Scientist: The target is nitrate reductase from Labrys: MFGLFRKSSQAERDKAAAIKQMAREILGLGEETTISVSEIQCGDAACPGTETVILVMQPGVKTKAYKVLAPLVEVERAAVEQALAG

The starting nanobody, numbered sequentially along its chain, is: DVQLVESGGGLVQPGGSLRLSCAASGFTFSRSGMGWFRQAPGKEREFIGAITAGRSITYYAVSEKGRFTISRDNSKNTLYLQMNSLRPEDTAVYYCAADEDAPDDEFLGEFDYWGQGTLVTVSS

The predicted pose of the binder on its target:
Amino acid sequence: MFGLFRKSSQAERDKAAAIKQMAREILGLGEETTISVSEIQCGDAACPGTETVILVMQPGVKTKAYKVLAPLVEVERAAVEQALAG
Amino acid sequence: DVQLVESGGGLVQPGGSLRLSCAASGFTFSRSGMGWFRQAPGKEREFIGAITAGRSITYYAVSEKGRFTISRDNSKNTLYLQMNSLRPEDTAVYYCAADEDAPDDEFLGEFDYWGQGTLVTVSS
């Protein structure tokens, strides 16, 4: 069996979609707002490992990024609420 | 008058390298966090990574596997993105952005200023 690995998972896709929905609900955003959820790795050895970034792009508003200090699949609502509260 | 002007984009073959520059003026660059974003045709704007004000903490998209390096030169008010091992899926317009409101060394803030973008095309 060659290394045909299925790296992306339904759980990862579901979690990303859930995080977008949570952010939309918590911030009271309409469907015209683009929300992007990405997983990034800190490049500094002093930082935590993998983290999640929520990017909110509202028409007529400066774009804002929110960082959740957890890998995507570990993100829960409380962490999203805390990140969005500042 | 705030300006962020990206340069260094162009056509490159897969496996190639490019260094993008973002020349900044009209705000205090050395006290601002800086980020790189990209937008491929038909896709949402995507966060690539960022570098903190006055610190060497950098963040990168996980899938890059160390292909991209963000750096800054505060004496020249310039942000850089070194891109190596480029792939066709890296084709996009690349934007720099500035976060003036980063009062602690946490990355997150509001990106106040945006450049107009520079096109990178990776194609054989």
């Amino acid at each position: 069996m060659f290394g045909l690995f299925r790296k992306s998972s339904q759980a990862e896709r579901d979690k990303a979609a859930a995080i977008k929905q949570m952010a939309r609900e918590i911030l009271g955003l309409g469907e015209e707002t683009t929300i992007s959820v990405s997983e990034i790795q800190c490049g500094d050895a002093a930082c935590p490992g993998t983290e999640t970034v929520i990017l909110v792009m509202q028409p007529g508003v400066k774009t804002k990024a929110y960082k959740v200090l957890a890998p995507l699949v570990e993100v829960e609502r409380a962490a999203v609420e805390q990140a969005l509260a500042g | 008058d705030v300006q962020l002007v990206e340069s260094g984009g162009g056509l490159v073959q897969p496996g190639g390298s490019l260094r993008l520059s973002c020349a900044a003026s009209g705000f205090t660059f050395s006290r601002s966090g800086m980020g790189w974003f990209r937008q491929a045709p038909g896709k949402e704007r995507e966060f690539i990574g960022a570098i903190t004000a006055g610190r060497s903490i950098t963040y990168y998209a996980v899938s890059e596997k160390g292909r991209f390096t963000i750096s800054r030169d505060n004496s020249k008010n310039t942000l850089y993105l070194q891109m190596n091992s480029l792939r066709p899926e890296d084709t996009a317009v690349y934007y720099c952005a500035a976060d003036e409101d980063a009062p602690d060394d946490e990355f997150l803030g509001e990106f106040d200023y945006w450049g107009q973008g520079t096109l990178v095309t990776v194609s054989s």

Colleague: All the structures and binding effects we discuss are computed predictions, not measurements.

Scientist: The first candidate is I57Y+L108W. Binder I57, in CDR2, rests against target D44 and C47, while L108, in CDR3, touches target A65. What happens?

Colleague: It ranks about the same, so the starting design remains the current lead. Y57 meets target I40, C42 and C47, but W108 only grazes target A65. The binder shifts, and its T58 loses a backbone hydrogen bond to target G43, so gains and losses may cancel.

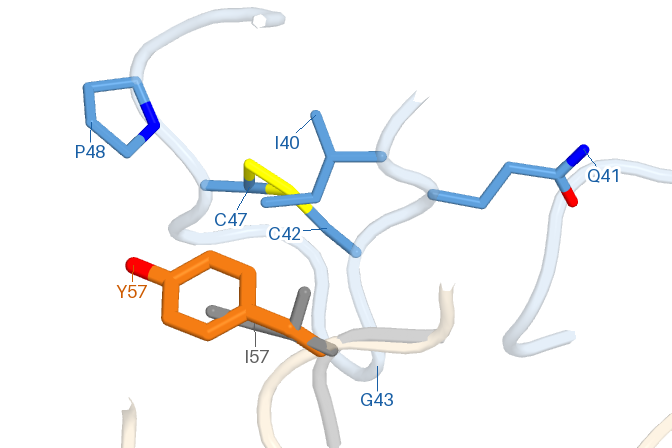
I57Y near target I40, C42 and C47, with the old binder overlaid on the new pose, the old side chain gray, the new one orange and target residues blue. These views use one predicted model apiece and draw its polar contacts as dashes; the text goes by what most predictions agree on, which may be fewer bonds.

Scientist: What about G109W+D112Q in CDR3? G109 shares a backbone hydrogen bond with target A65, and D112 forms a salt bridge with target K62.

Colleague: The ranking hardly moves, and neither is kept. W109 retains the backbone bond and lies against target A65 and K67. Q112 touches target K62 without the charge pairing, which may offset the added packing.

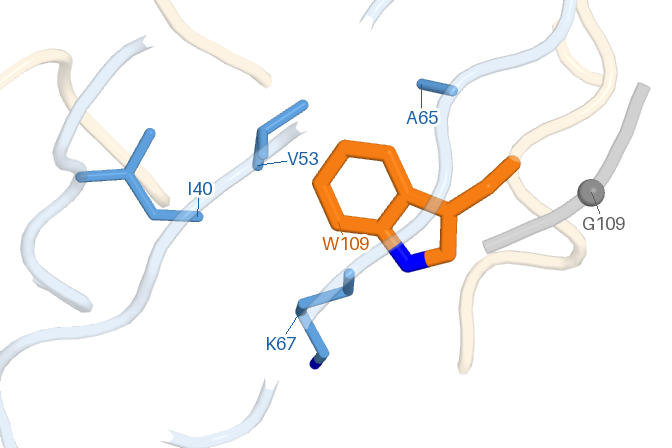
G109W with target I40, V53, A65 and K67.

Scientist: In CDR3, F107 leans on target K67. How does F107W fare?

Colleague: It ranks level with the current lead, so phenylalanine stays. The larger ring reaches target I40, V53 and A65 as well as K67, but that extra contact brings no evident advantage.

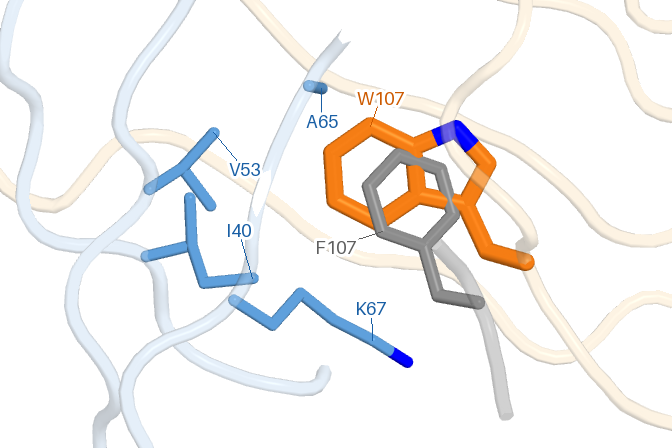
F107W with target I40, V53, A65 and K67.

Scientist: And S56G+I57R in CDR2? S56 just brushes target D44, and I57 contacts target D44 and C47.

Colleague: This pair ranks better and becomes the current lead. G56 has no stable contact, while R57 lies against target C42 and C47. Binder F47, F107 and F111 gain packing against target L55, V53 and T63, respectively. Glycine may let the loop settle, or arginine may suit the acidic neighborhood of target D44, but their effects cannot be separated.

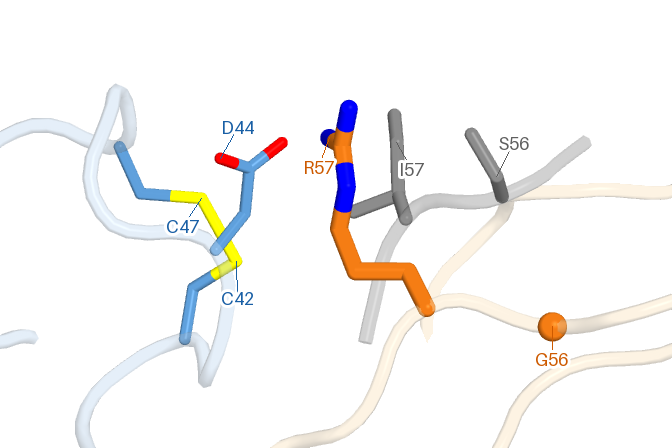
S56G+I57R beside target C42, D44 and C47.

Scientist: Next is Y59R+F111T. Y59, in CDR2, covers target I40 and C42. F111, in CDR3, packs against target T63 and hydrogen-bonds to its backbone.

Colleague: That ranks worse and is dropped. The binder cannot be placed reliably, so its contacts are unknown. Removing both aromatic rings plausibly costs nonpolar packing, though either substitution could be responsible.

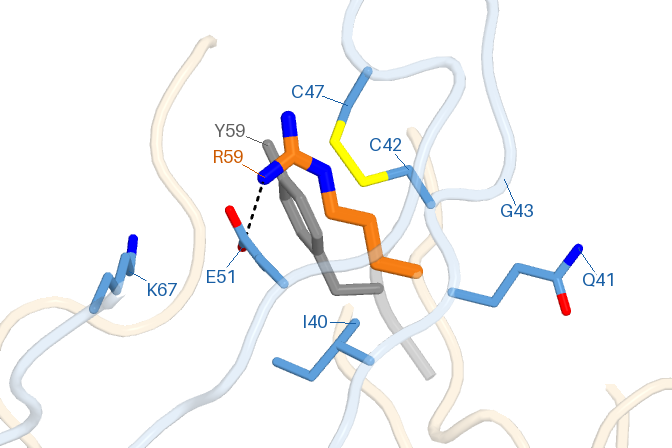
Y59R near target I40, C42, E51 and K67.

Scientist: What does Y59W+D112T do? Y59 sits on target I40 and C42, and D112 both touches target K62 and pairs with its charge.

Colleague: Predicted affinity is essentially unchanged, and the current lead stands. W59 spans target I40, Q41, C42 and E51, and binder R87 picks up target F5. T112 touches target K62 without a salt bridge, and binder F111 loses its packing against target T63. Another aromatic seems acceptable at 59, at least in this pairing.

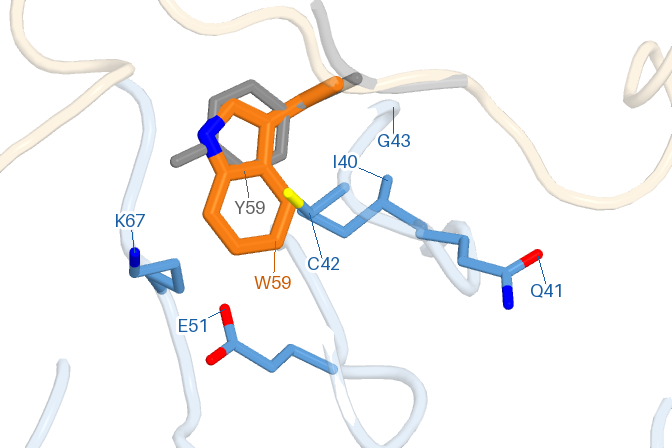
Y59W with target I40, Q41, C42 and E51.

Scientist: Suppose Y59D alone replaces the ring lying over target I40 and C42.

Colleague: It is expected to reduce affinity greatly, so tyrosine stays. No dependable binding arrangement emerges. A short, charged aspartate is probably a poor cover for those nonpolar side chains.

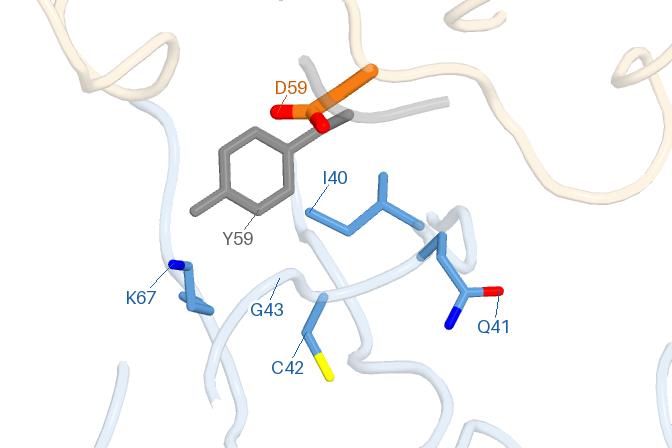
Y59D near target I40, Q41, C42 and K67.

Scientist: E110, in CDR3, rests against target K62. What comes of E110K?

Colleague: The candidate ranks worse and is set aside. Its placement is uncertain, but a likely reason is repulsion, since the substitution puts a positive charge near target K62 and K64.

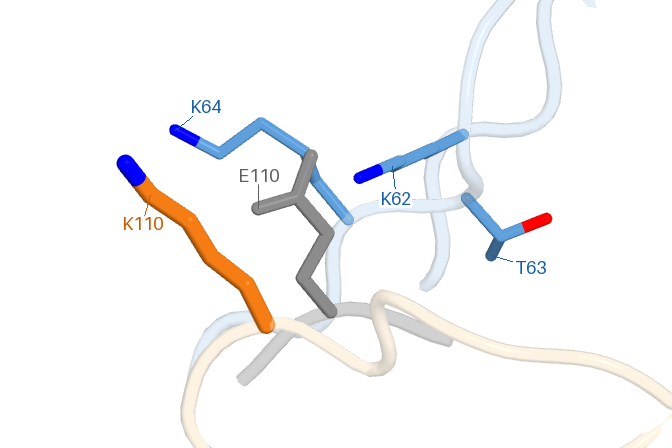
E110K with target K62, T63 and K64.

Scientist: How about D104E? That CDR3 aspartate has no consistent contact with the target.

Colleague: It ranks far better, making S56G+I57R+D104E the current lead. E104 has no consistent contact either, so contacts do not explain the gain. Carrying the same charge on a longer side chain might alter the loop's preferred shape, but that is conjecture.

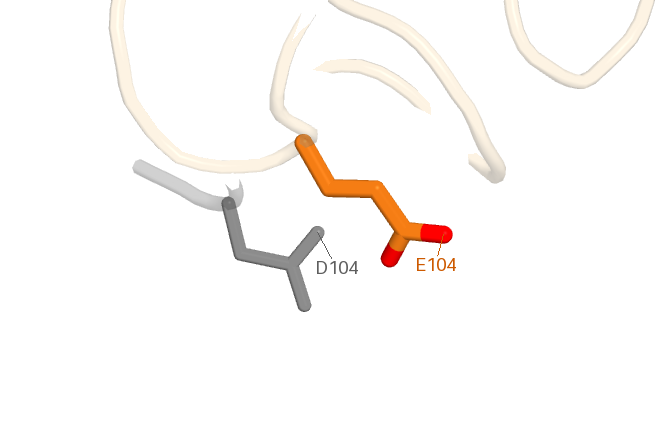
D104E, with no target residue close enough to be drawn.

Scientist: Now take F111L+D112F. F111 has packing and a backbone bond with target T63, and D112 has its salt bridge to target K62.

Colleague: Together they rank far worse, and the pair is discarded. L111 preserves both interactions with target T63, while F112 touches target K62 but cannot pair with its charge. Binder framework residues F37 and W114 also lose target M57. The missing bridge may contribute, although earlier candidates with glutamine or threonine at 112 hold level without it.

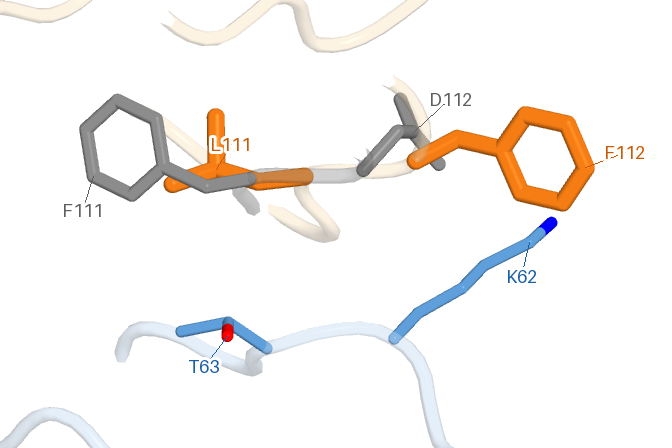
F111L+D112F beside target K62 and T63.

Scientist: In the current lead, G109 only skims target L55, T63 and A65. What is predicted for G109M?

Colleague: A large reduction in affinity is expected, so glycine stays. M109 makes a backbone bond with target A65, and binder R57 gains a salt bridge to target D44. However, binder K65 and F107 lose hydrogen bonds to target Q41 and K67, respectively. That rearrangement may be the cost; bulk alone is a doubtful explanation, given the neutral result for G109W+D112Q.

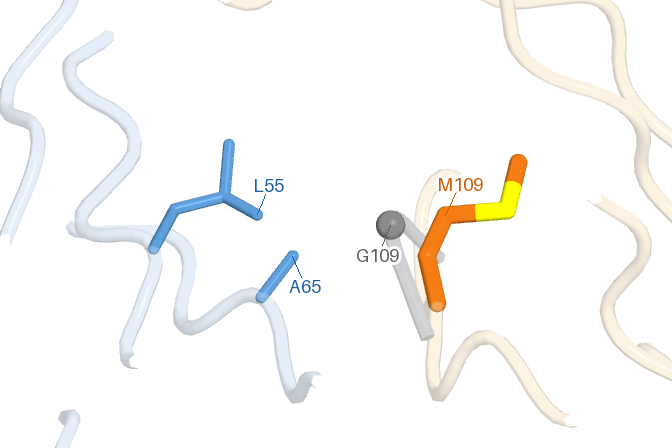
G109M with target L55 and A65.

Scientist: And E106Q+E110D in CDR3? E106 is in marginal contact with target K67, and E110 lies against target K62.

Colleague: This ranks worse and is not carried forward. Q106 has no lasting contact, D110 hydrogen-bonds to the backbone of target A65, and binder K65 loses packing against target Q41. Neutralizing one acid and shortening the other may suit the target's lysines less well, but neither is isolated here.

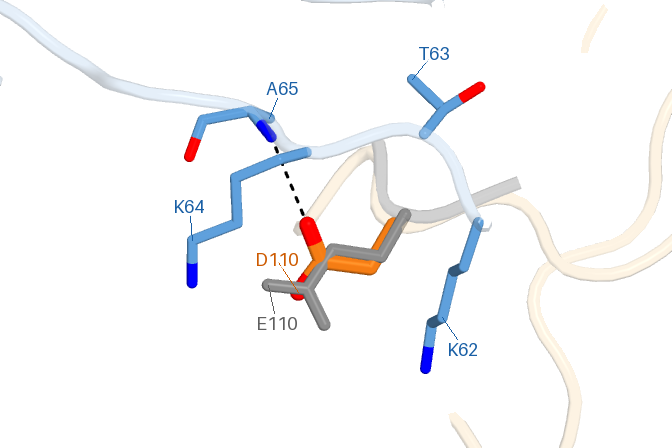
E110D with target K62, T63, K64 and A65.

Scientist: Y59D comes up again, now with E104 present and Y59 touching just target C42. How does it compare?

Colleague: It again ranks far worse and is rejected, with no trustworthy pose to inspect. The same result in both backgrounds suggests that this site needs a ring's broad surface or tolerates a negative charge poorly.

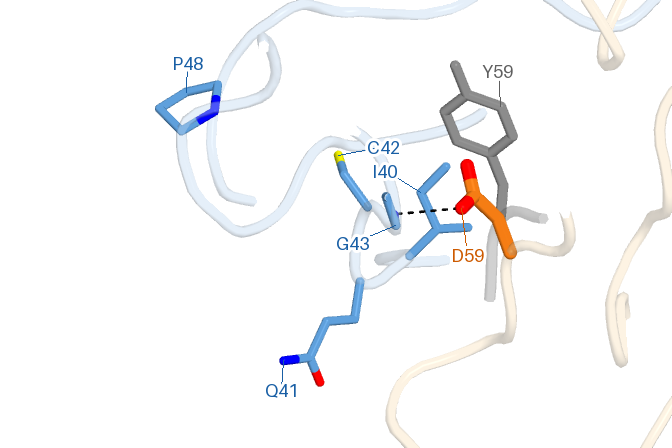
Y59D near target I40, C42, G43 and P48.

Scientist: Consider R57I+F111Y. Binder R57 lies along target C42 and C47, and F111 holds target T63 through packing and a backbone bond.

Colleague: The pair is expected to reduce affinity, so the current lead stays. I57 only grazes target C42, D44 and C47. Y111 keeps the backbone bond but loses the packing, although binder E110 gains contact with target K64. Looser fit at either substituted position could account for the decline.

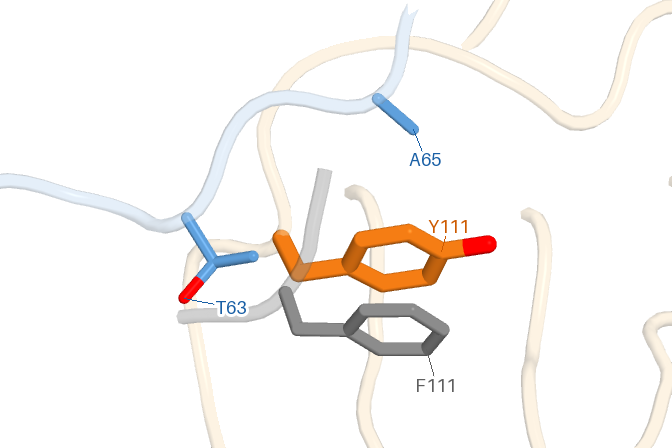
F111Y beside target T63 and A65.

Scientist: What about F107V+D112E? F107 now packs against target I40 and V53 and has a backbone hydrogen bond to target K67. D112 pairs with target K62.

Colleague: It ranks far worse, and neither is retained. E112 keeps the salt bridge, whereas V107 scarcely reaches target I40, E51 and K67. Binder K65 also lets go of target Q41. The lost ring is the likelier cause, though the pair cannot prove it.

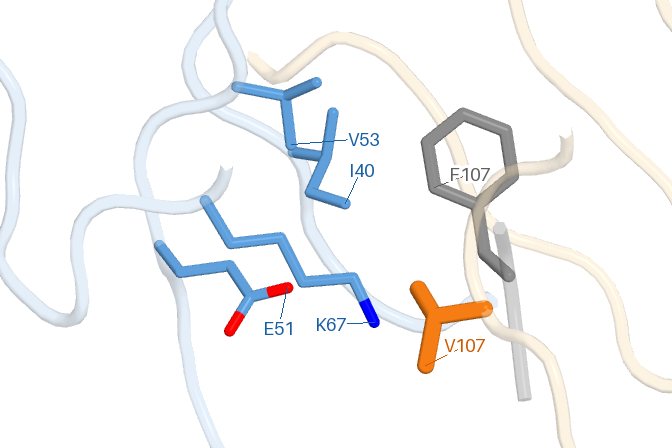
F107V with target I40, E51, V53 and K67.

Scientist: How does F111S do alone, replacing the phenylalanine that packs and bonds with target T63?

Colleague: Predicted affinity falls sharply, and serine is not kept. S111 hardly touches target T63, and the binder shifts: its F47 leaves target I40, and its R57 leaves target C42 and C47. A small polar side chain seems unable to steady this part of CDR3, with effects reaching CDR2.

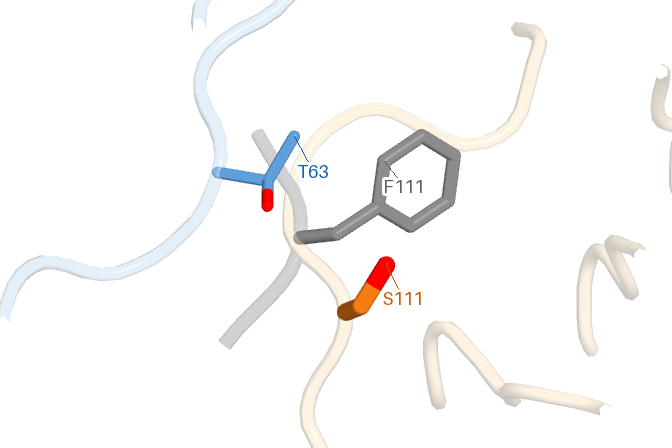
F111S beside target T63.

Scientist: Then F107L+L108I? F107 engages target I40, V53 and K67, while L108 only brushes target A65 and K67.

Colleague: That candidate ranks far worse and is dropped. L107 makes only glancing contact with the ring's former partners, I108 skims target A65, and binder F37 and W114 lose target M57. Alongside the valine and tryptophan results, this suggests that 107 needs a large ring, although L108I may contribute.

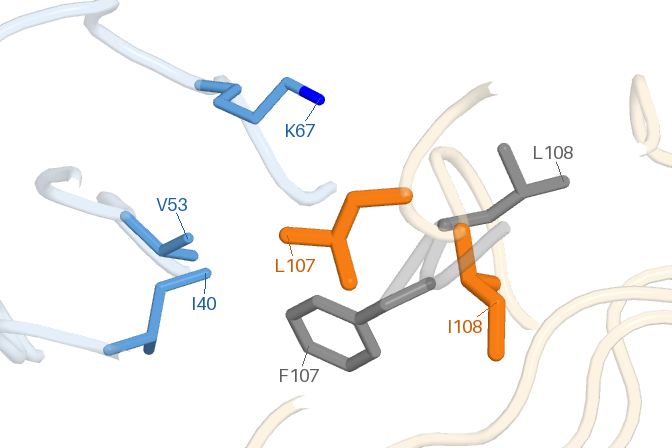
F107L+L108I near target I40, V53 and K67.

Scientist: What happens with F111Q, again starting from the ring and backbone bond at target T63?

Colleague: It is expected to reduce affinity substantially, leaving the current lead in place. Q111 holds the backbone bond but not the packing, and binder F37 and W114 lose target M57. The bond alone appears insufficient when the side chain is polar.

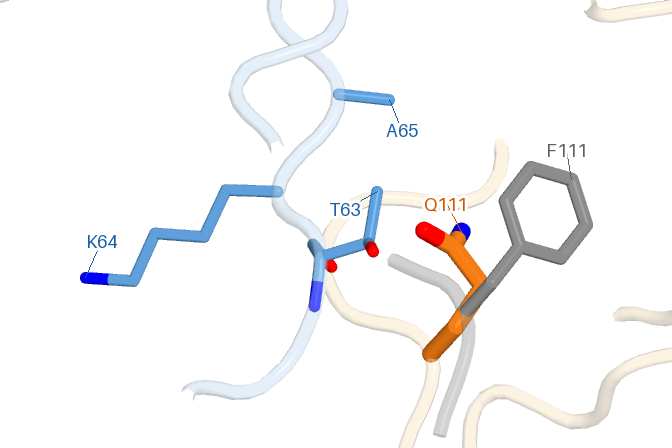
F111Q with target T63, K64 and A65.

Scientist: And F111L by itself, at that same contact with target T63?

Colleague: It is expected to enhance affinity and becomes the current lead. L111 keeps both packing and backbone bond, so a compact hydrophobe may fit well here. Binder E44, F107 and G109 gain contacts with target T34, K67 and A65, respectively, but they also do so with F111Q, so those cannot explain the improvement. Since F111L+D112F ranks far worse from the same parent, D112F appears to be that pair's liability.

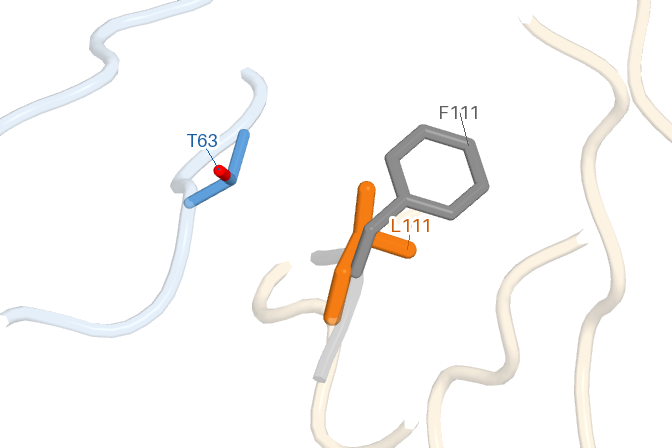
F111L beside target T63.

Scientist: Which design comes out best overall?

Colleague: The one carrying S56G+I57R+D104E+F111L, which ranks far better than the start and has a confidently predicted interface: DVQLVESGGGLVQPGGSLRLSCAASGFTFSRSGMGWFRQAPGKEREFIGAITAGRGRTYYAVSEKGRFTISRDNSKNTLYLQMNSLRPEDTAVYYCAADEDAPEDEFLGELDYWGQGTLVTVSS

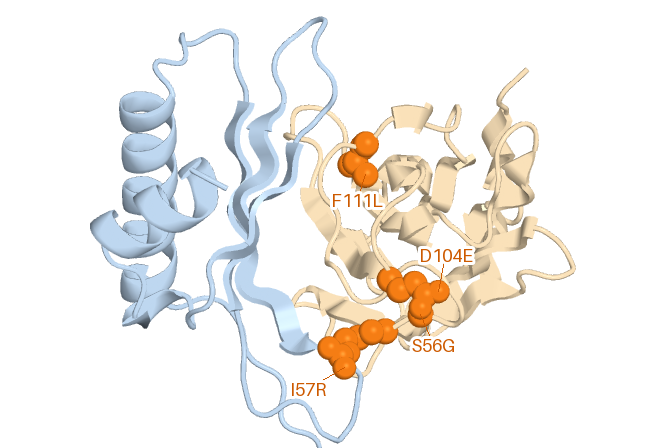
The whole final complex, with the target pale blue, the binder pale orange and side chains that differ from the start as orange spheres.

Scientist: So what does this target want from a binder?

Colleague: The predictions favor backbone pairing along two stretches. Binder T58, Y60 and V62 bond to target G43, Q41 and E39, while binder G109 and L111 bond to target A65 and T63. The framework adds support, with F37, F47 and W114 against target L55, I40 and T63, and binder E44 paired with target K20.

For side chains, they favor aromatics at binder 59, over target I40 and C42, and at binder 107, over target I40, V53 and K67. Binder 111 does best as a hydrophobe, with leucine ahead of phenylalanine, and acids at 110 and 112 suit target K62 and K64. Binder G56 and R57 are favored as a pair, and E104 is strongly favored for reasons the contacts do not reveal.

On the binder, the predictions argue against aspartate at 59, methionine at 109, lysine at 110, polar residues at 111, phenylalanine at 112 and, less certainly, smaller aliphatic side chains at 107.